Shaping a nanobody against an Actinomycetota toxin

The target is a toxin from Actinomycetota, possibly one domain of a larger protein. The binding site spans strands and loops and mixes tryptophans and threonines with basic and acidic side chains. Every structure and binding effect here is computed, and none is measured.

The target sequence is: MRPQWGEVWWCDTVTAGRRPCVVLSRNAAISRLDKVLVVPATTTVRGLESEVELDPDHDAVPRWCVLNLDTPEVLPRSAFSERVGSLSFDRMQQVCRALAAAVDCR

The starting nanobody is: QVQLQESGGGLVQAGGSLRLSCAASGNISSIDQMGWYRQAPGKEREFVAGITATGTKEADSVKGRFTISRDNAKNTVYLQMNSLKPEDTAVYYCAAFVEFQPDPYWGQGTQVTVSS

Predicted complex (target, then binder):
């Protein structure tokens, strides 16, 4: 099974152990590269414009959590263990705006 | 090791109220979220409400009727359920989360039955 853009997967992260991650890489890159750009979920809330709040009522996550687009990771496919689901298109637009903020693209 | 002890469930008429309690004990310093989930017969367990150090969230289906709160001195989380409806009938589970450990801690569940 191949991860796709906007999906949520359990991943073994470099810095924070196993947690849900949202796939940021475009599908064309995933099909050609060994590594996938993701953003791991975190429980730490800092109130930054680079943050996107997720909740299990609306999102494919196991608990209330936050994506911090200041801390993306690049993971090999071997780090992906279980697909949780996909974020909505509207949610992924919020993610994209938060990433633009994180990298100062205005 | 975290232990969760739930109380407050029961039978109530539609329009009534109940207050559920969940007392946490054991190695509780690492808990960063507690919440309530429910499971009706034949349905998947669903989120009802959550609480962290910085905020609360209630599911859309219960917003305005249910309120989650916490007494830190007692390590106890509450779910105040008002204006109860028959569709609120379910087993209510308390949950405690330590980051993204794959298995959160769960209480034994408490039955809430709302008759019309």
């Amino acid at each position: 099974m191949r991860p796709q853009w906007g999906e949520v997967w359990w991943c073994d992260t470099v810095t924070a152990g196993r947690r849900p991650c949202v796939v940021l890489s475009r599908n064309a890159a995933i099909s050609r590269l060994d590594k996938v750009l993701v953003v791991p979920a975190t429980t730490t809330v800092r109130g930054l414009e680079s943050e996107v709040e997720l909740d299990p009522d609306h999102d494919a996550v196991p608990r209330w959590c936050v994506l911090n687009l200041d801390t993306p990771e690049v993971l090999p496919r071997s780090a992906f263990s279980e697909r949780v689901g996909s974020l909505s298109f509207d949610r992924m637009q919020q993610v994209c705006r938060a990433l633009a903020a994180a990298v100062d693209c205005r | 090791q975290v232990q969760l002890q739930e109380s407050g469930g029961g039978l109530v008429q539609a329009g009534g109220s109940l207050r559920l309690s969940c007392a946490a004990s054991g190695n509780i310093s690492s808990i960063d979220q507690m919440g309530w989930y429910r499971q009706a017969p034949g349905k998947e367990r669903e989120f009802v409400a959550g609480i962290t150090a910085t905020g609360t969230k209630e599911a859309d289906s219960v917003k305005g009727r249910f309120t989650i709160s916490r007494d830190n001195a007692k390590n106890t989380v509450y779910l105040q359920m008002n204006s109860l409806k028959p569709e609120d009938t379910a087993v209510y589970y308390c949950a405690a989360f330590v980051e993204f450990q794959p298995d959160p801690y769960w209480g034994q569940g408490t039955q809430v039955t709302v008759s019309s």

Numbering is sequential along each chain, without an antibody scheme. A script picks the swaps, and each step is compared with the incumbent, the best design so far.

The first step swaps the binder's Q to L at position 33 in CDR1 and A to I at position 59 in CDR2. Q33 lies against the target's R63 and W64, hydrogen bonding to both, while A59 grazes target D57. Is this an improvement in predicted binding? No, it's a long step backward, with no reliable pose. Leucine cannot make glutamine's hydrogen bonds, though the bulkier isoleucine may share the blame.

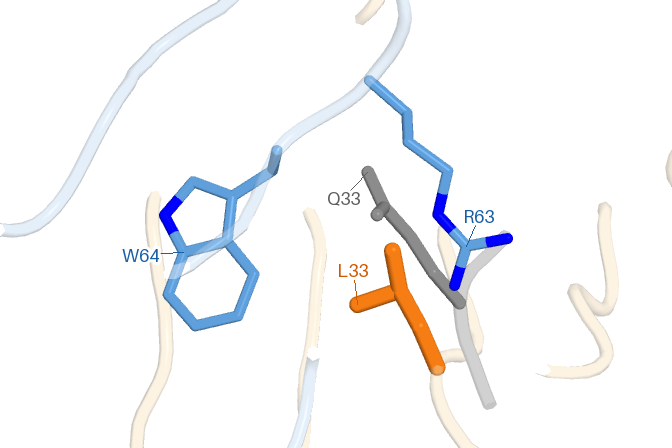
Q to L at position 33 beside target R63 and W64, with the old side chain gray, the new one orange and target residues blue. Throughout, dashed lines are the polar contacts of just the one model drawn; the description keeps to bonds found in a majority of the models.

Next comes T to S at position 52 in CDR2, where threonine rests on target W64. Is this variant a weaker or stronger partner? Stronger, by prediction, and it becomes the incumbent. Serine still meets W64, binder A59 now leans on target D57, and binder Q33 loses its hydrogen bond to target R63. Dropping a methyl group may ease the fit around the tryptophan.

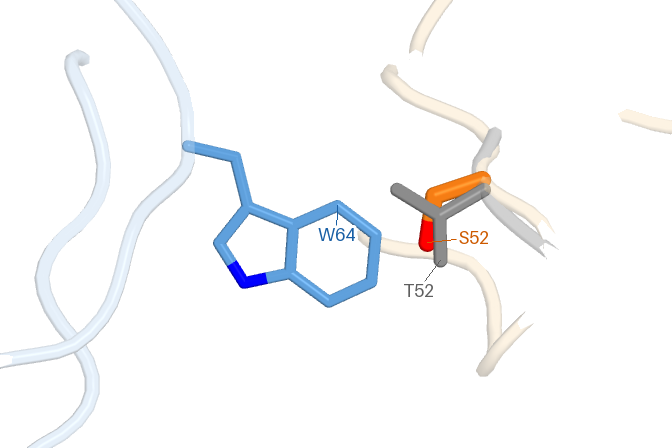
T to S at position 52, with target W64.

What happens to affinity with G to T at position 50, a CDR2 glycine that just brushes target W64? Predicted affinity falls sharply, and no dependable pose emerges. There is probably too little room here for a branched side chain.

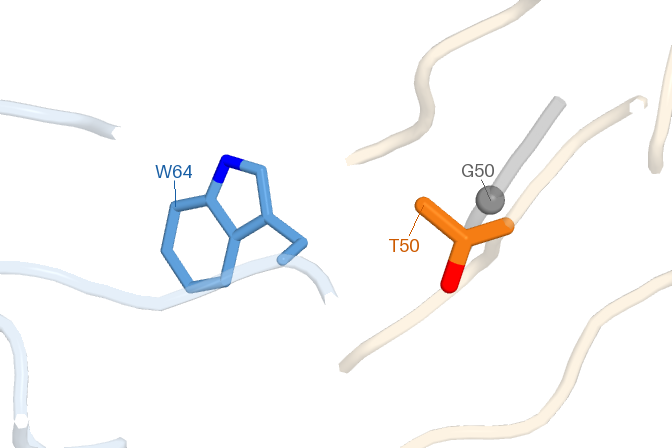
G to T at position 50, with target W64.

Now take Q to V at position 33 and, in CDR3, F to M at position 97 and F to V at position 100. Q33 contacts target R63 and W64, F97 lies on R63, and F100 nestles among target W10, R19, P20, A41, T42, T43, R63 and C65. Does this improve on the incumbent? No, it is predicted to be far worse, with no settled pose. A polar contact and two aromatic rings vanish together, so the cause cannot be isolated.

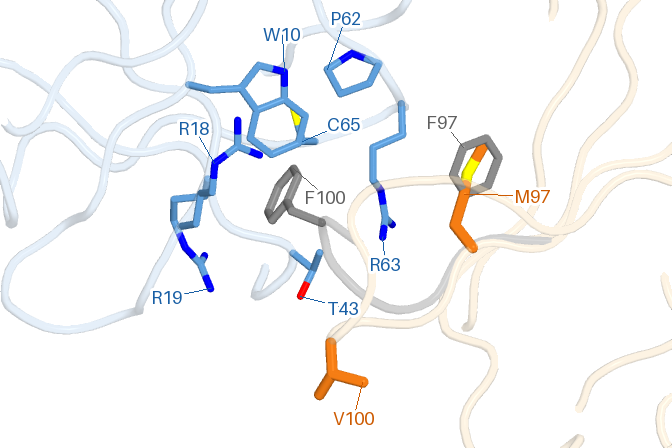
F to V at position 100 and F to M at position 97, laid onto the earlier pose near target W10, R19 and R63.

Another step swaps D to S at position 32 in CDR1 and G to S at position 55 in CDR2. D32 touches target T43 and forms a salt bridge with R63, while G55 skims W64. Weaker or stronger? Much weaker, the prediction says, and the pose is uncertain. Losing the charge pair or crowding the tryptophan could each explain it.

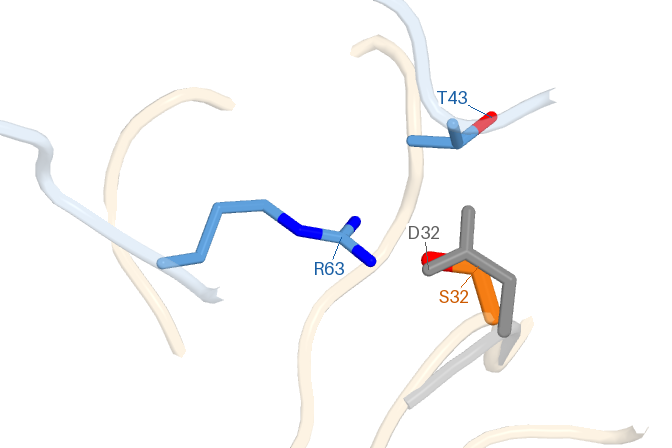
D to S at position 32, laid onto the earlier pose by target T43 and R63.

Consider G to K at position 50, F to D at position 97 and P to F at position 102. G50 borders target W64, F97 rests on R63, and P102 in CDR3 has no steady contact. What happens to affinity? It is expected to drop steeply, with no credible pose. Lysine may overfill position 50, as threonine seemed to, but the other swaps cloud that reading.

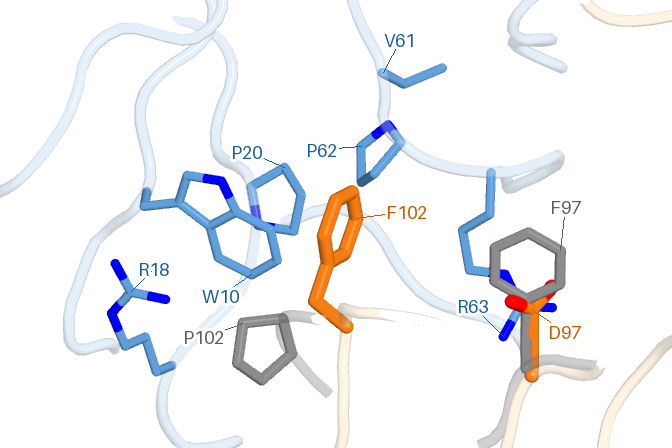
P to F at position 102 and F to D at position 97, laid onto the earlier pose near target W10, R18 and R63.

The next pair is S to T at position 52, against target W64, and F to Y at position 100, in the hollow by target W10 and R19. Is it an improvement? No, it's a predicted step backward. T52 still meets W64, but Y100 sits outside the hollow, on target A16, G17 and R19. Binder P102 reaches target W10 and R18, while binder E99 loses its backbone hydrogen bond to target R63. The added hydroxyl may fit poorly, though the step also undoes the earlier gain at 52.

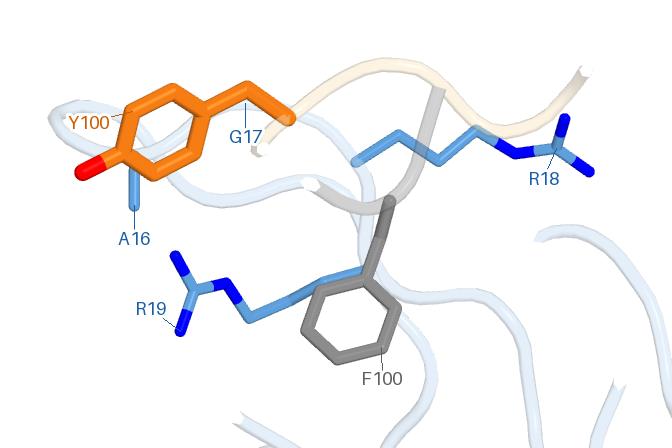
F to Y at position 100, with the old binder laid onto the new pose by target A16, G17, R18 and R19.

Then come K to N at position 57, F to M at position 100 and P to I at position 102. The binder's K57, in CDR2, lies along target W64 and forms a salt bridge with D55. F100 fills its hollow, and P102 has no lasting contact. Weaker or stronger? Far weaker, it appears from the model, which finds no trustworthy pose. Asparagine may be too short to span D55 and W64, but the CDR3 swaps could matter as much.

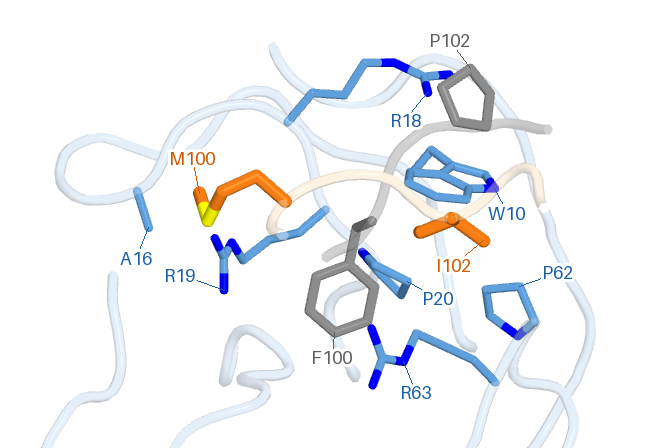
F to M at position 100 and P to I at position 102, laid onto the earlier pose near target W10, R18, R19 and R63.

What happens to affinity with K to Y at position 57 and E to D at position 99? K57 pairs with target D55, while E99 in CDR3 forms a salt bridge with R19 and bonds to R63 through its backbone. Predicted affinity rises, and both swaps carry forward. Y57 lies against target E53, D55 and W64 and hydrogen bonds to D55, while D99 keeps both of the glutamate's links. In the framework, binder F47 gains a backbone hydrogen bond to target D57 as binder D60 loses one, and E46 replaces D60 as the like charge nearby. Tyrosine plausibly suits this mixed aromatic and acidic patch, though neither swap is tested alone.

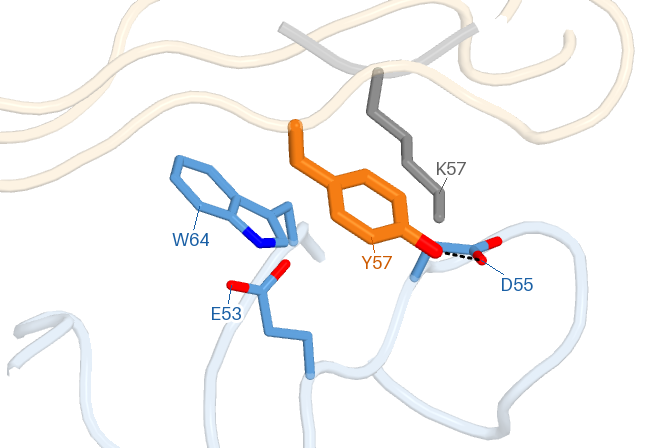
K to Y at position 57, with target E53, D55 and W64.

A lone swap follows, D to L at position 99, where aspartate holds target R19 and its backbone bonds to R63. Does it beat the incumbent? No, predicted binding is far worse, with no reliable pose. Leucine has similar bulk but no charge, which suggests that the salt bridge matters.

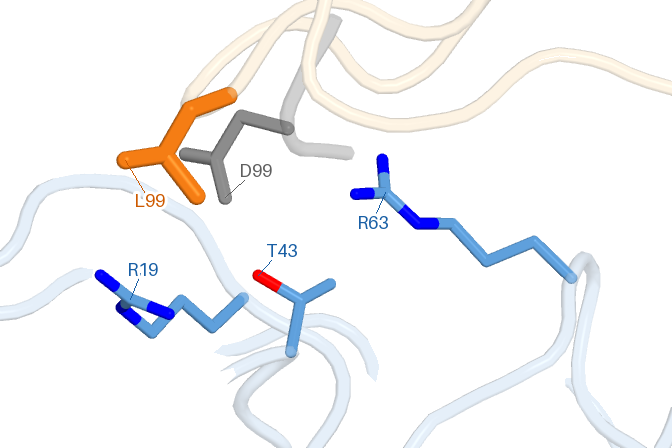
D to L at position 99, with target R19, T43 and R63.

Now try T to K at position 56 in CDR2 and Q to E at position 101 in CDR3. T56 only grazes target W64, and Q101 has no regular partner. Weaker or stronger? Stronger in the prediction, so this is the new incumbent. K56 still only grazes W64 and E101 holds nothing steadily, so the contacts leave the gain unexplained.

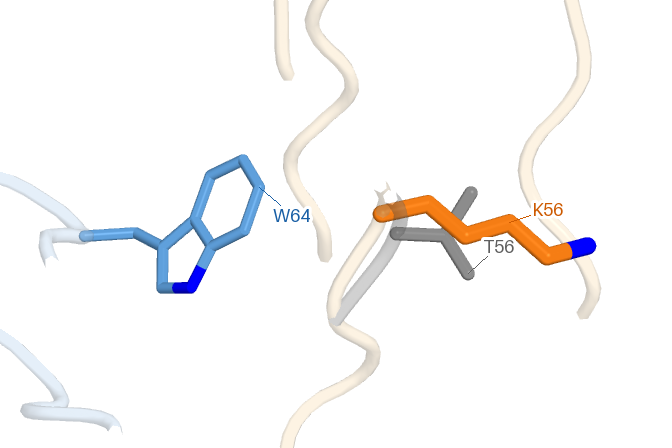
T to K at position 56, with target W64.

The next step swaps T to I at position 54 in CDR2 and F to Y at position 100. T54 touches target V45 and hydrogen bonds to its backbone, and F100 occupies the hollow. What happens to affinity? Computed affinity falls a long way, and the pose shifts. I54 touches V45 without the bond, Y100 merely brushes target A16 and R19, and binder D32 trades its salt bridge with target R63 for a hydrogen bond to T44. Either the lost hydroxyl at 54 or the displaced ring could be responsible.

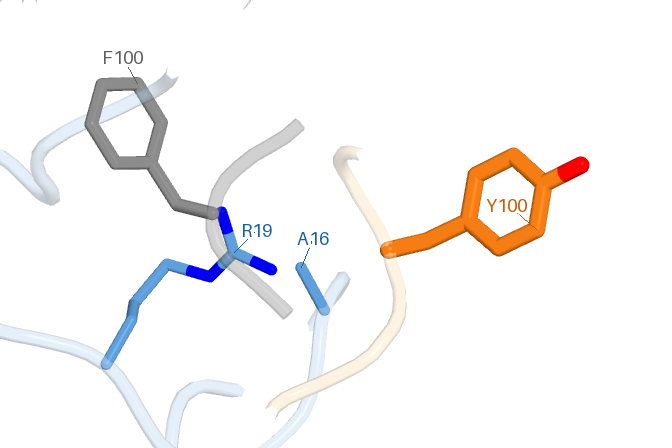
F to Y at position 100, with the old binder laid onto the new pose by target A16 and R19.

Take S to T at position 52, D to H at position 99 and F to L at position 100. The old residues meet target W64, R19 and the hollow, respectively. Is this an improvement? No, it's a large predicted setback, without a convincing pose. Removing the acid at 99 is a likely contributor, given the leucine result there.

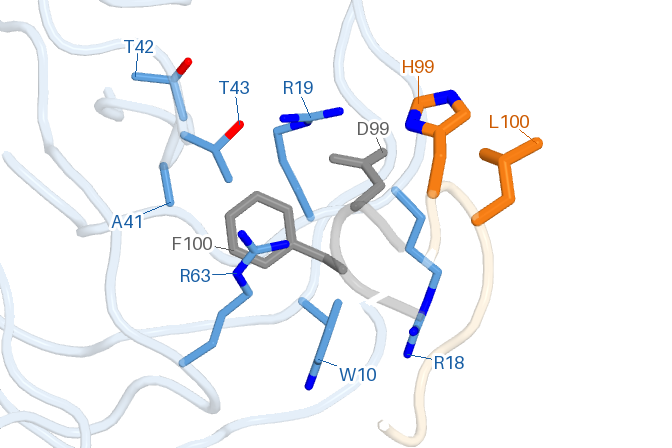
F to L at position 100 and D to H at position 99, laid onto the earlier pose near target W10, R19 and R63.

Next are M to V at position 34, a CDR1 residue with no steady contact, and F to G at position 100, which strips away the ring in the hollow. Weaker or stronger? Apparently neither, as modelled, and the incumbent stays. G100 just skims target W10 and R18, and binder D32 loses its salt bridge with target R63. However, binder D32, Q33 and S52 all gain contacts with target T43, which may offset the missing ring.

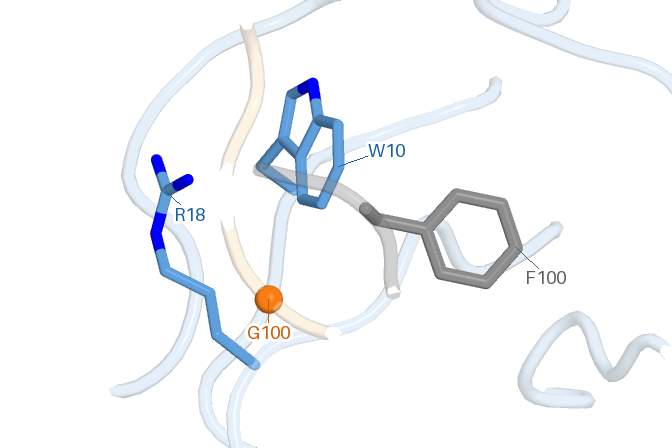
F to G at position 100, with the old binder laid onto the new pose by target W10 and R18.

What happens to affinity with S to I at position 30, F to G at position 100 and P to A at position 104? F100 fills the hollow, while S30 in CDR1 and P104 in CDR3 touch nothing consistently. Predicted affinity rises, and all three swaps are kept. G100 lightly touches target W10, R18 and R63. Binder D32 again gives up its salt bridge, and it and S52 hydrogen bond to target T43. I30 and A104 make no steady contact, so any help from them is probably indirect, perhaps through loop shape.

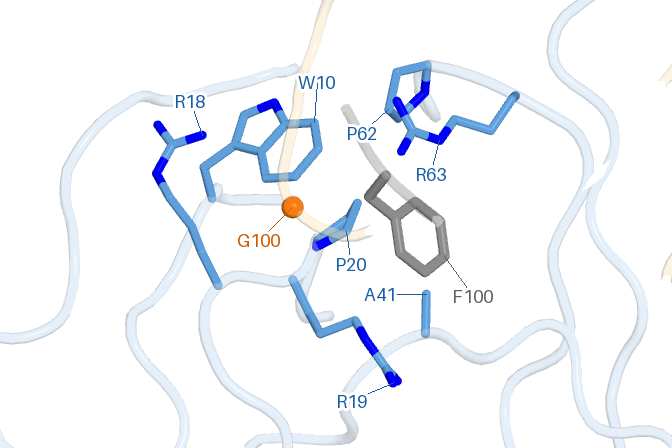
F to G at position 100, near target W10, R18, R19 and R63.

Another pair is V to A at position 98 and E to F at position 101, CDR3 residues whose backbones now hydrogen bond to target R63. Is it an improvement? No, it is predicted to be far worse, and no firm pose is found. Backbone bonds need no particular side chain, so the swaps may reshape the loop, or the lost negative charge may matter near the target's arginines.

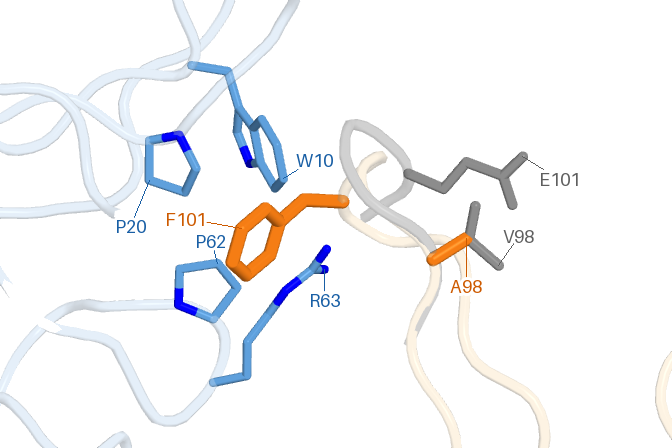
E to F at position 101 and V to A at position 98, laid onto the earlier pose near target W10, P62 and R63.

The best design overall carries I30, S52, K56, Y57, D99, G100, E101 and A104, and is predicted to bind far better than the start. Its sequence is: QVQLQESGGGLVQAGGSLRLSCAASGNISIIDQMGWYRQAPGKEREFVAGISATGKYEADSVKGRFTISRDNAKNTVYLQMNSLKPEDTAVYYCAAFVDGEPDAYWGQGTQVTVSS

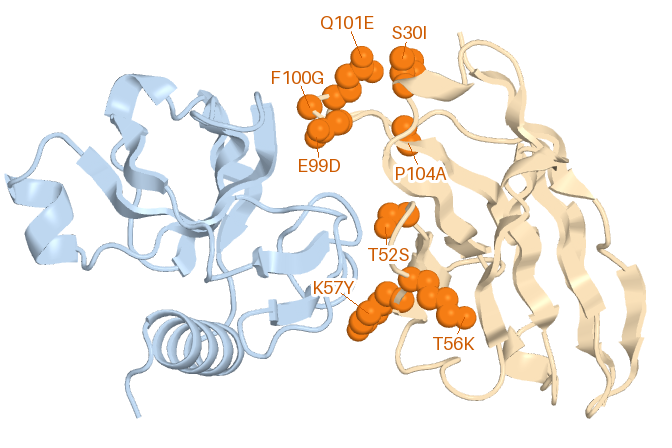
The final complex, with the target pale blue, the binder pale orange and side chains that differ from the start as orange spheres.

Around target W64, the predictions favor small binder residues, glycine at 50 and serine at 52, flanked by F47 and a tyrosine at 57 that also bonds to target D55. Along target T43 and V45, they favor hydrogen bonding side chains at binder positions 32, 52 and 54. Target R19 is best met by an acid at 99, while target R63 is held by binder Q33, F97 and the backbone at 98 and 101.

The predictions argue against enlarging position 50 or removing the charge at 99. Less certainly, since those swaps come with others, they discourage aliphatic residues at 33 and tyrosine at 100. The phenylalanine at 100 looks dispensable despite its extensive packing, as glycine serves there when the other loops close on target T43.